# Substitutions in a nanobody against a xylose isomerase domain-containing protein

A tryptophan sits on a strand of the target, a xylose isomerase domain-containing protein from Enterobacteriaceae, with leucines, valines and several charged residues sharing the site. All structures and binding effects described here are computed predictions, and none has been measured.

Target sequence: MVVTAAYGAEQVRQAGGQRAMLPVIAGAGADGVEIRRELFSSEELLALPALGESIELLGLLACYSAPAALFMPDGTLNPDLTRYLSEASTLNALWLKVSLGHFRDAQPLDALRSLLNASGMALVVENDQTDCGQLAPMQRFQAACREMALPSR

Starting nanobody: QVQLVESGGGSVQAGGSLRLSCAASGYTDIIYATAWFRQAPGKGDERVAVIRIINGKANYADSVKGRFTISQDNAKNTVYLQMNSLKPEDTALYYCASLFLTEGGEFSYNWGQGTQVTVSS

Computed backbone of the complex, before any changes:
């Protein structure tokens, strides 16, 4: 059983978008789908409610990824985070996945907690393969999240 | 490791109701969703309901929509499946599964052992 399916940009382009991939994913017996923000056309971004309905109709779970860092180079929260969380909610996603980015300290975590609580969305923070994903910052972020009881990995 | 224990199965006549429970223990990581699956004799597994733990939103298979309700009691770490207007085709082994992320970043299910539901005509 395939729990989550994600497809590359070329496969998505050949199918005509991520919505068009959904019957293939469901027909292969996948339990869920990873929707990747970087693979949307402008039209698809305007039609997220319809995409969310299609996912539900096919009986799939969703998760949502954005090609974005959680923390900007100056250490502040990504200003687009509210938008990404809203998009994830529209898709009924299990989580929003982003990269860590430039985590410096726990100061912005109260604001992050407020955004996650308001959206009802879990956050998954991925170690990227660049300098931002270095082990020490990720370990400090995880410790700060545990002290604040944030739903993050 | 999370351990899942189902209860509430049994025999009932068509039109009846049952309430299944899925109790989780040993929890140490975030559970993102809990689902109920069923396996009827000679058939593959069907996910009949799923609830997203953090916000309580649920989805249902078309075969049970309007008859089954999934719910949660987070204080007890328990997820329920209320099954109303039961039909003989609902006869199956029902089992719950909780969704978590592995250390490798892949999501996976932790499975219960199941509870039998039998609906007679």

Numbering runs sequentially along each chain, without an antibody scheme. The tryptophan is target Trp95. Every substitution is in the binder, and each variant is built on and compared with the incumbent, the best design so far.

(1) L99S/F107I changes two CDR3 residues: Leu99 rests against target Leu94, and Phe107 against target Val3, Thr4 and Trp95. The variant ranks far worse and has no reliable pose. Loss of hydrophobic surface is a likely cause, though the substitutions cannot be judged separately.

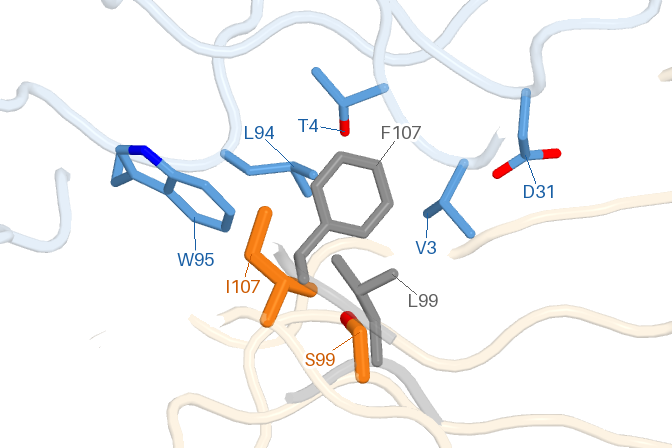
L99S/F107I is laid onto the earlier pose near target Val3, Thr4, Leu94 and Trp95, with old side chains gray, new ones orange and target residues blue. Only one of the repeated predictions is pictured each time, with dashes for its possible hydrogen bonds; only those that persist from model to model count as bonds in the text.

(2) R52N replaces a CDR2 arginine that touches target Asn92 and Leu94 and hydrogen-bonds to the Asn92 backbone. It is expected to hurt greatly. The complex cannot be modelled with confidence, suggesting that the starting design depends on the arginine's reach.

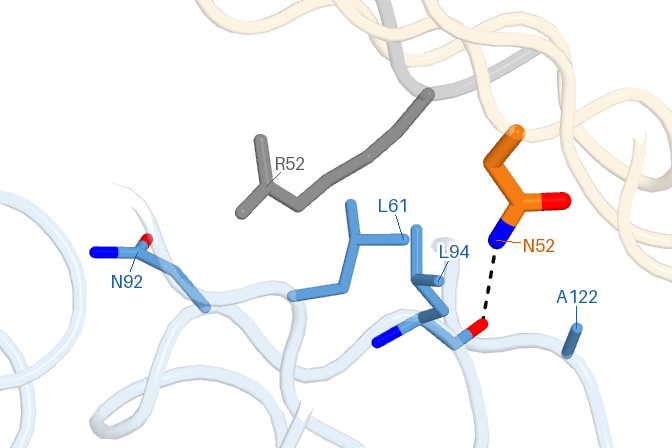
R52N is shown with target Leu61, Asn92, Leu94 and Ala122.

(3) E106Q removes the charge from a CDR3 glutamate with no steady target contact. The ranking is essentially unchanged, and the incumbent stays. Glutamine finds no steady partner either, which may explain the indifference, although CDR2 loses contacts with target Gly120 and Pro151.

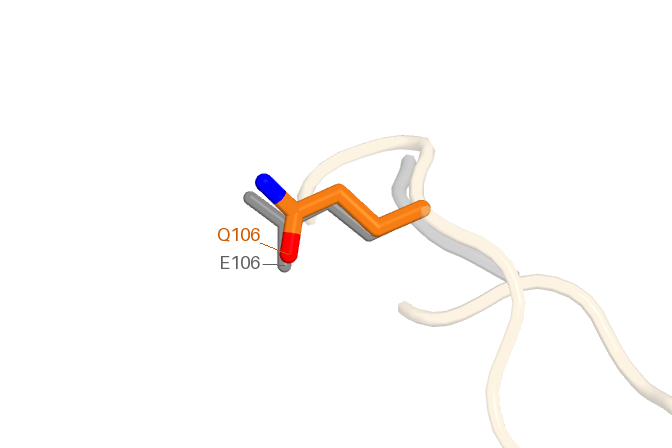
E106Q is shown with no target residue close enough to draw.

(4) Y109F removes the hydroxyl from a CDR3 tyrosine that lies against target Met1 and Asp31 and hydrogen-bonds to the latter. This variant ranks far worse. No dependable pose emerges, and since the ring remains, the hydroxyl's bond probably matters in this design.

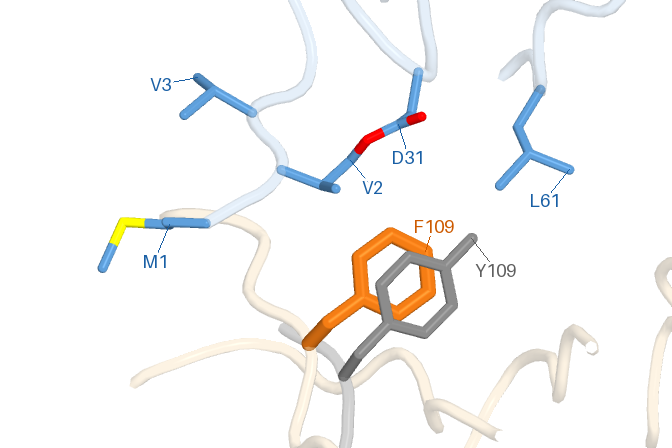
Y109F is shown with target Met1, Val2, Val3 and Asp31.

(5) R52T puts threonine in place of the CDR2 arginine that reaches target Asn92 and Leu94. It is expected to hurt severely, and the binder's placement becomes uncertain. A short polar side chain again seems unable to replace arginine in this background.

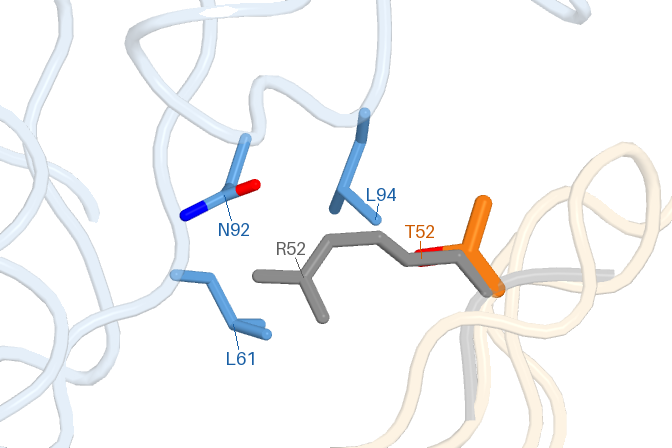
R52T is shown with target Leu61, Asn92 and Leu94.

(6) Y32L/I54Y alters CDR1 Tyr32, which touches target Trp95, Ala122 and Val124, and CDR2 Ile54, which touches target Ala122 and Pro151. The pair ranks far worse, with no trustworthy pose. The lost ring at 32, the added bulk at 54, or both could be responsible.

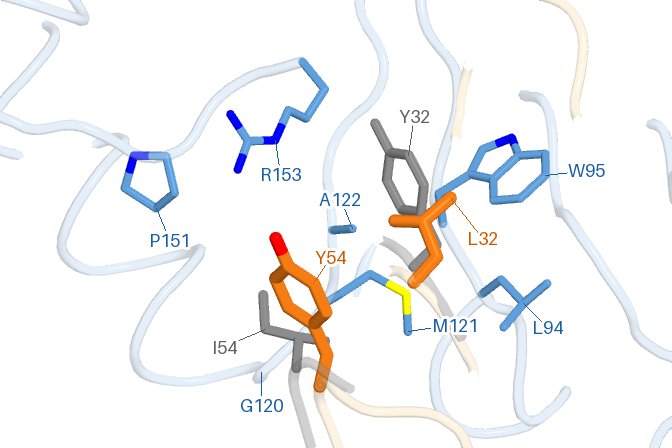
Y32L/I54Y is shown with target Leu94, Trp95, Ala122 and Pro151.

(7) N55S shortens a CDR2 asparagine that touches target Gly120 and hydrogen-bonds to its backbone. The variant ranks better and becomes the incumbent. Ser55 bonds to Gly120 backbone to backbone, so a smaller side chain may let the loop settle closer. Binder Ile54 gains contact with target Met121 and binder Lys57 bonds to the backbone of target Ser89, while framework Arg47 loses its bond to the backbone of target Asp31.

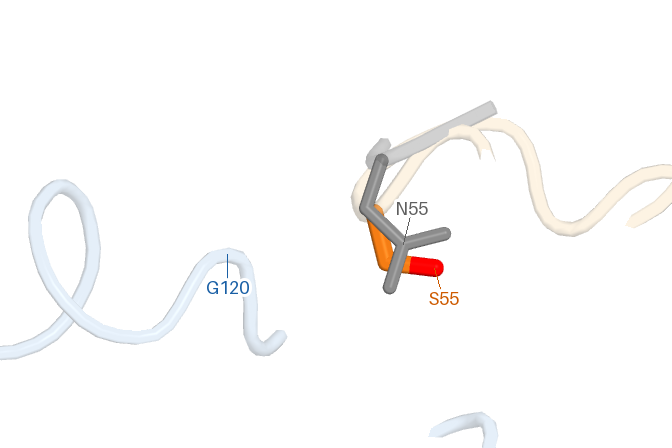
N55S is shown with target Gly120.

(8) S55Y exchanges that serine, with its backbone bond to target Gly120, for tyrosine. The substitution is expected to hurt greatly and yields no reliable pose. Plausibly, so close an approach between backbones leaves no room for a ring.

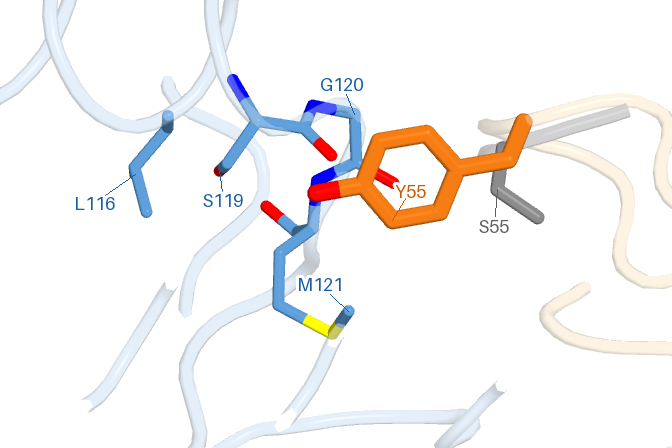
S55Y is laid onto the earlier pose near target Leu116, Ser119, Gly120 and Met121.

(9) L101A trims a CDR3 leucine that, in the incumbent, leans on target Arg153. Ranking better, this variant is carried forward. Ala101 meets target Trp95 and Val124 and bonds through its backbone to Arg153, suggesting that a methyl group lets the loop sit closer to the strands. Binder Tyr32 gains target Leu94, Arg47 recovers its lost bond, and binder Arg52 shifts from target Asn92 to Leu61.

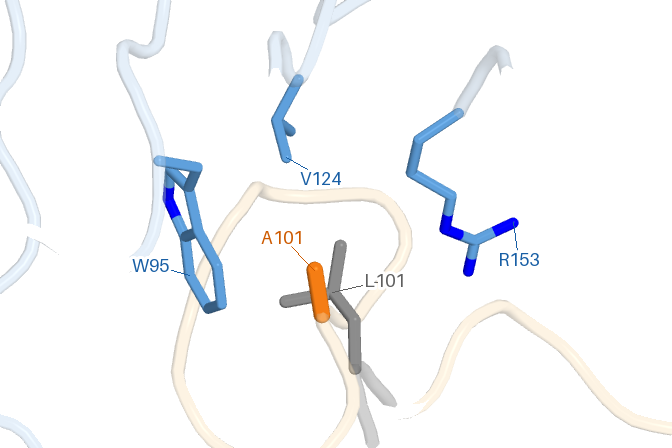
L101A is shown with target Trp95, Val124 and Arg153.

(10) Y109S removes the CDR3 ring that now lies against target Val2 and Asp31. The result ranks worse. Serine keeps only the Val2 contact, presumably because it is too short to reach the aspartate.

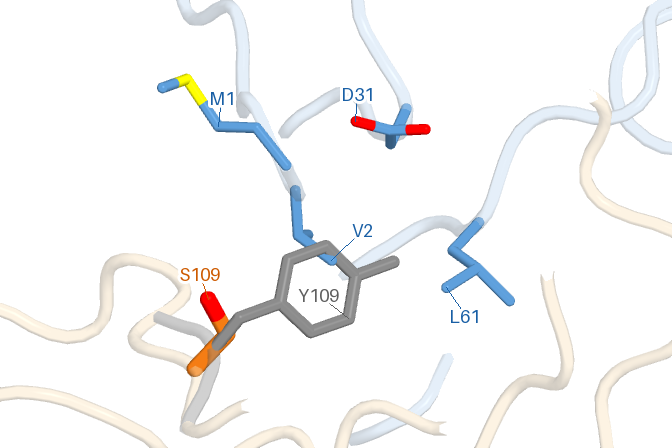
Y109S is shown with target Met1, Val2, Asp31 and Leu61.

(11) D29W/R52L replaces CDR1 Asp29, salt-bridged to target Arg153, and CDR2 Arg52, which touches target Leu61 and Leu94. Together they are expected to hurt. Trp29 has no steady partner, Leu52 keeps only Leu94, and binder Asn59 loses its hydrogen bond to target Glu56. The broken salt bridge may contribute, but neither substitution is tested alone.

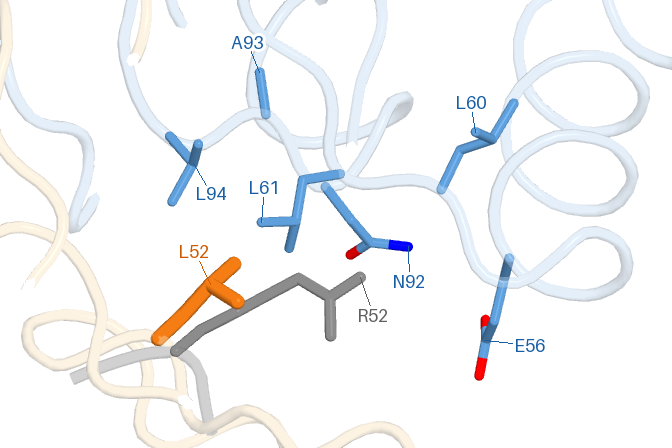
R52L is shown with target Glu56, Leu61, Asn92 and Leu94.

(12) A101V/G104T enlarges two CDR3 residues: Ala101, which contacts target Trp95, Val124 and Arg153, and Gly104, whose backbone bonds to target Lys97. The variant ranks far worse. Val101 touches only Arg153, and Thr104 makes no steady contact. One or both branched side chains may push the loop off the strands.

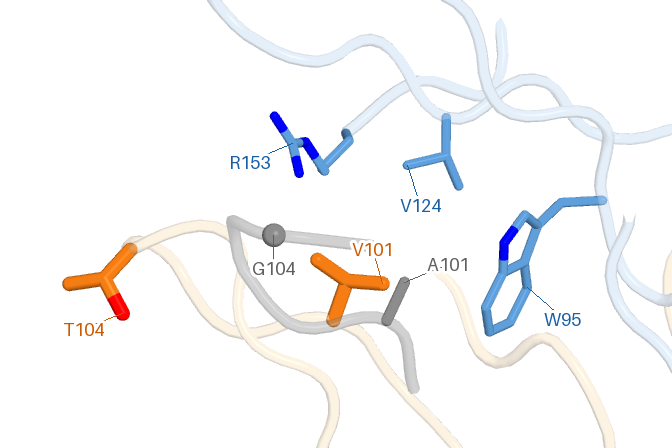
A101V/G104T is shown with target Trp95, Val124 and Arg153.

(13) I54A/F107M changes CDR2 Ile54, now just grazing target Gly120 and Ala122, and CDR3 Phe107, which contacts target Thr4, Gly32, Leu61, Ala62, Cys63, Leu94 and Trp95. The pair is expected to help and enters the incumbent. Ala54 has no steady contact, while Met107 keeps the ring's partners except Gly32 and Leu94. Flexible methionine may fit this largely nonpolar patch more easily, but the gain could come from either substitution.

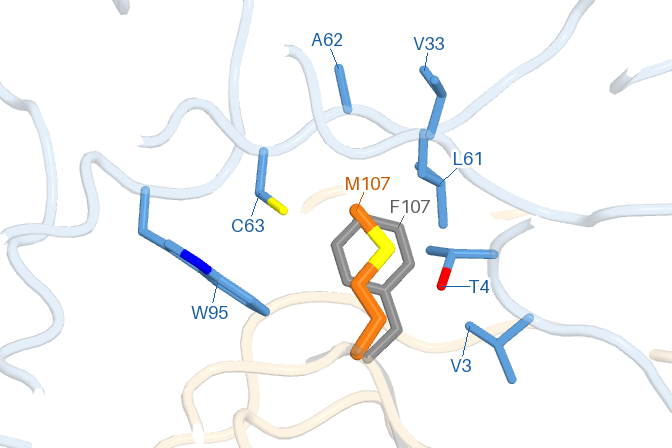
F107M is shown with target Thr4, Leu61, Ala62, Cys63 and Trp95.

(14) Y32V/K57H replaces CDR1 Tyr32, lying against target Leu94, Trp95 and Ala122, and CDR2 Lys57, now salt-bridged to target Glu56 on a helix. This combination ranks worse. Val32 retains only Trp95, and His57 touches target Asn92. Either reduced packing or the missing charge pair could account for the decline.

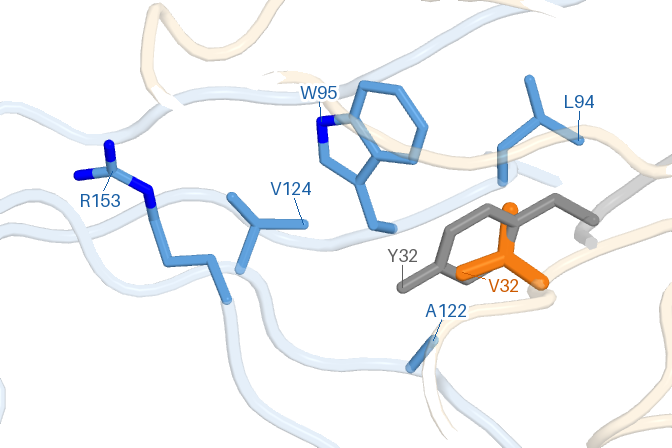
Y32V is shown with target Leu94, Trp95, Ala122 and Val124.

(15) G105L adds a side chain to a CDR3 glycine whose backbone bonds to target Lys97. It ranks about level with the incumbent and is not kept. Leu105 touches target Lys97, Val124 and Glu126, but the backbone bond disappears and contacts shift elsewhere, so gains and losses may cancel.

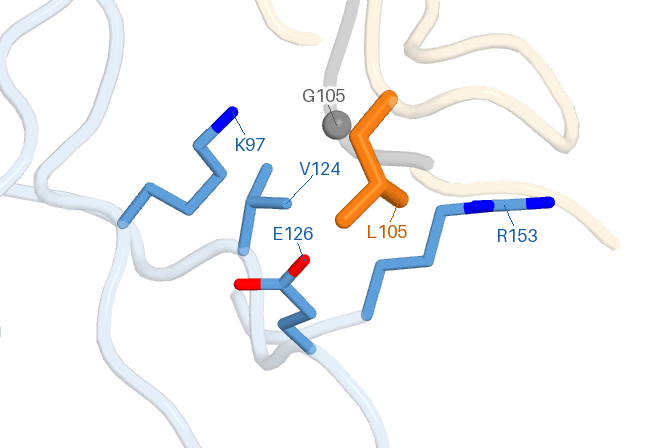
G105L is shown with target Lys97, Val124, Glu126 and Arg153.

(16) K57H alone replaces the CDR2 lysine paired with target Glu56. Little change is expected, and the incumbent stands. Histidine touches and hydrogen-bonds to the same glutamate, apparently an adequate substitute for the salt bridge.

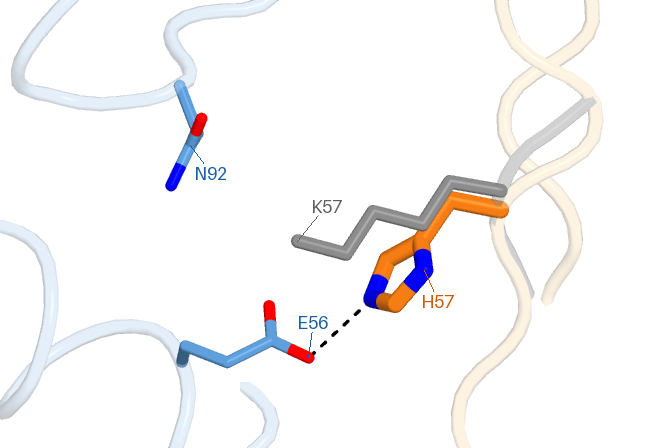
K57H is shown with target Glu56 and Asn92.

(17) Y32V alone removes the CDR1 ring from target Leu94, Trp95 and Ala122. The variant ranks worse. Valine again reaches only Trp95, and binder Arg52 leaves target Leu61 and Leu94. The ring's breadth appears useful, and its loss probably explains variant 14 as well.

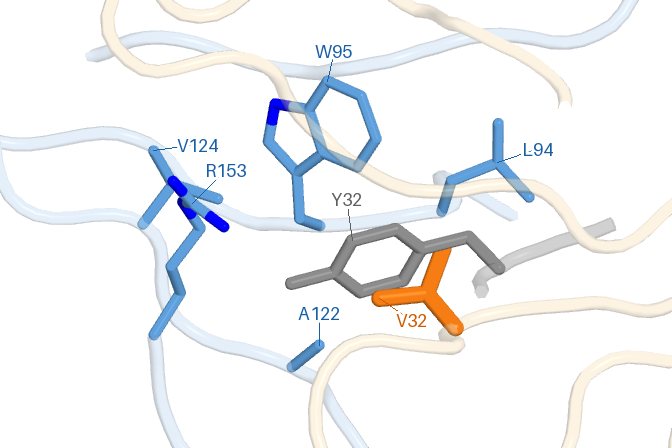
Y32V is shown with target Leu94, Trp95, Ala122 and Arg153.

(18) R52N shortens the CDR2 arginine, which in this incumbent lies against target Leu61 and Leu94. The ranking hardly moves, and arginine is retained. Asn52 keeps Leu94, which binder Met107 now also touches. The contrast with variant 2 suggests that the interface no longer relies on the bond to target Asn92: a substitution's effect depends on its background.

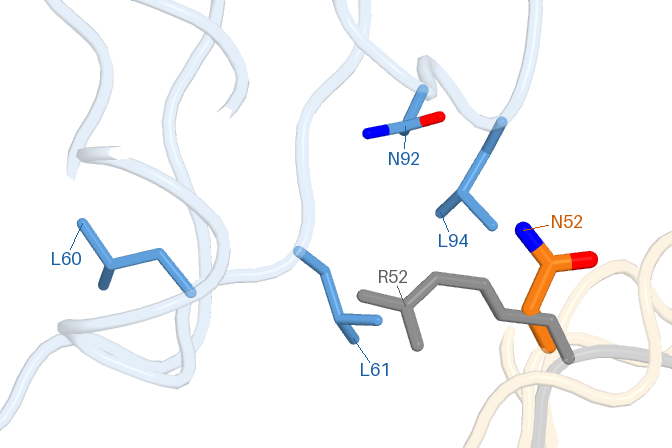
R52N is shown with target Leu60, Leu61, Asn92 and Leu94.

The best design is variant 13, carrying I54A/N55S/L101A/F107M. It ranks far better than the start, and its interface is predicted with confidence.

Final nanobody: QVQLVESGGGSVQAGGSLRLSCAASGYTDIIYATAWFRQAPGKGDERVAVIRIASGKANYADSVKGRFTISQDNAKNTVYLQMNSLKPEDTALYYCASLFATEGGEMSYNWGQGTQVTVSS

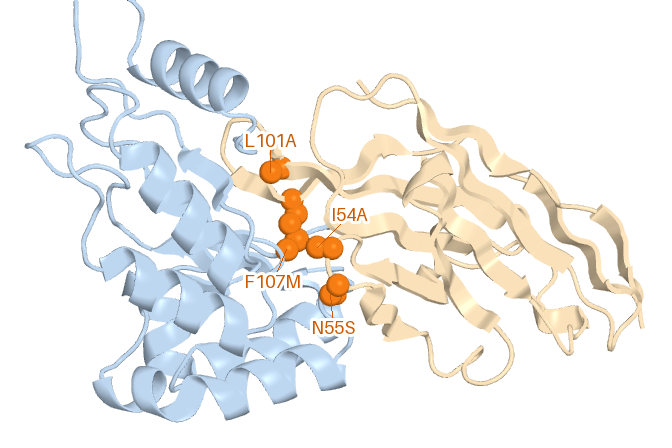
The final complex is shown with the target pale blue, the binder pale orange and side chains that differ from the start as orange spheres.

The predictions favor a binder that covers target Leu61, Leu94 and Trp95 with well-fitted nonpolar surface. On the binder, that means a broad ring at 32, a small side chain at 101, and hydrophobic residues such as Leu99 and Met107, although those two positions are changed only in double substitutions. In CDR2, a small serine at 55 is preferred.

Around this patch, the models favor tyrosine at binder position 109 beside target Asp31, and accept lysine or histidine at 57 opposite target Glu56. Framework Arg47 forms a salt bridge with target Asp31, and framework Phe37 and Trp111 cover target Met1, but their importance is untested. The predictions disfavor bulk at 55, valine at 32, paired branched residues at 101 and 104, and loss of either the ring or the hydroxyl at 109. Arginine is the safest choice at 52, where asparagine is tolerated only after the surrounding interface has changed.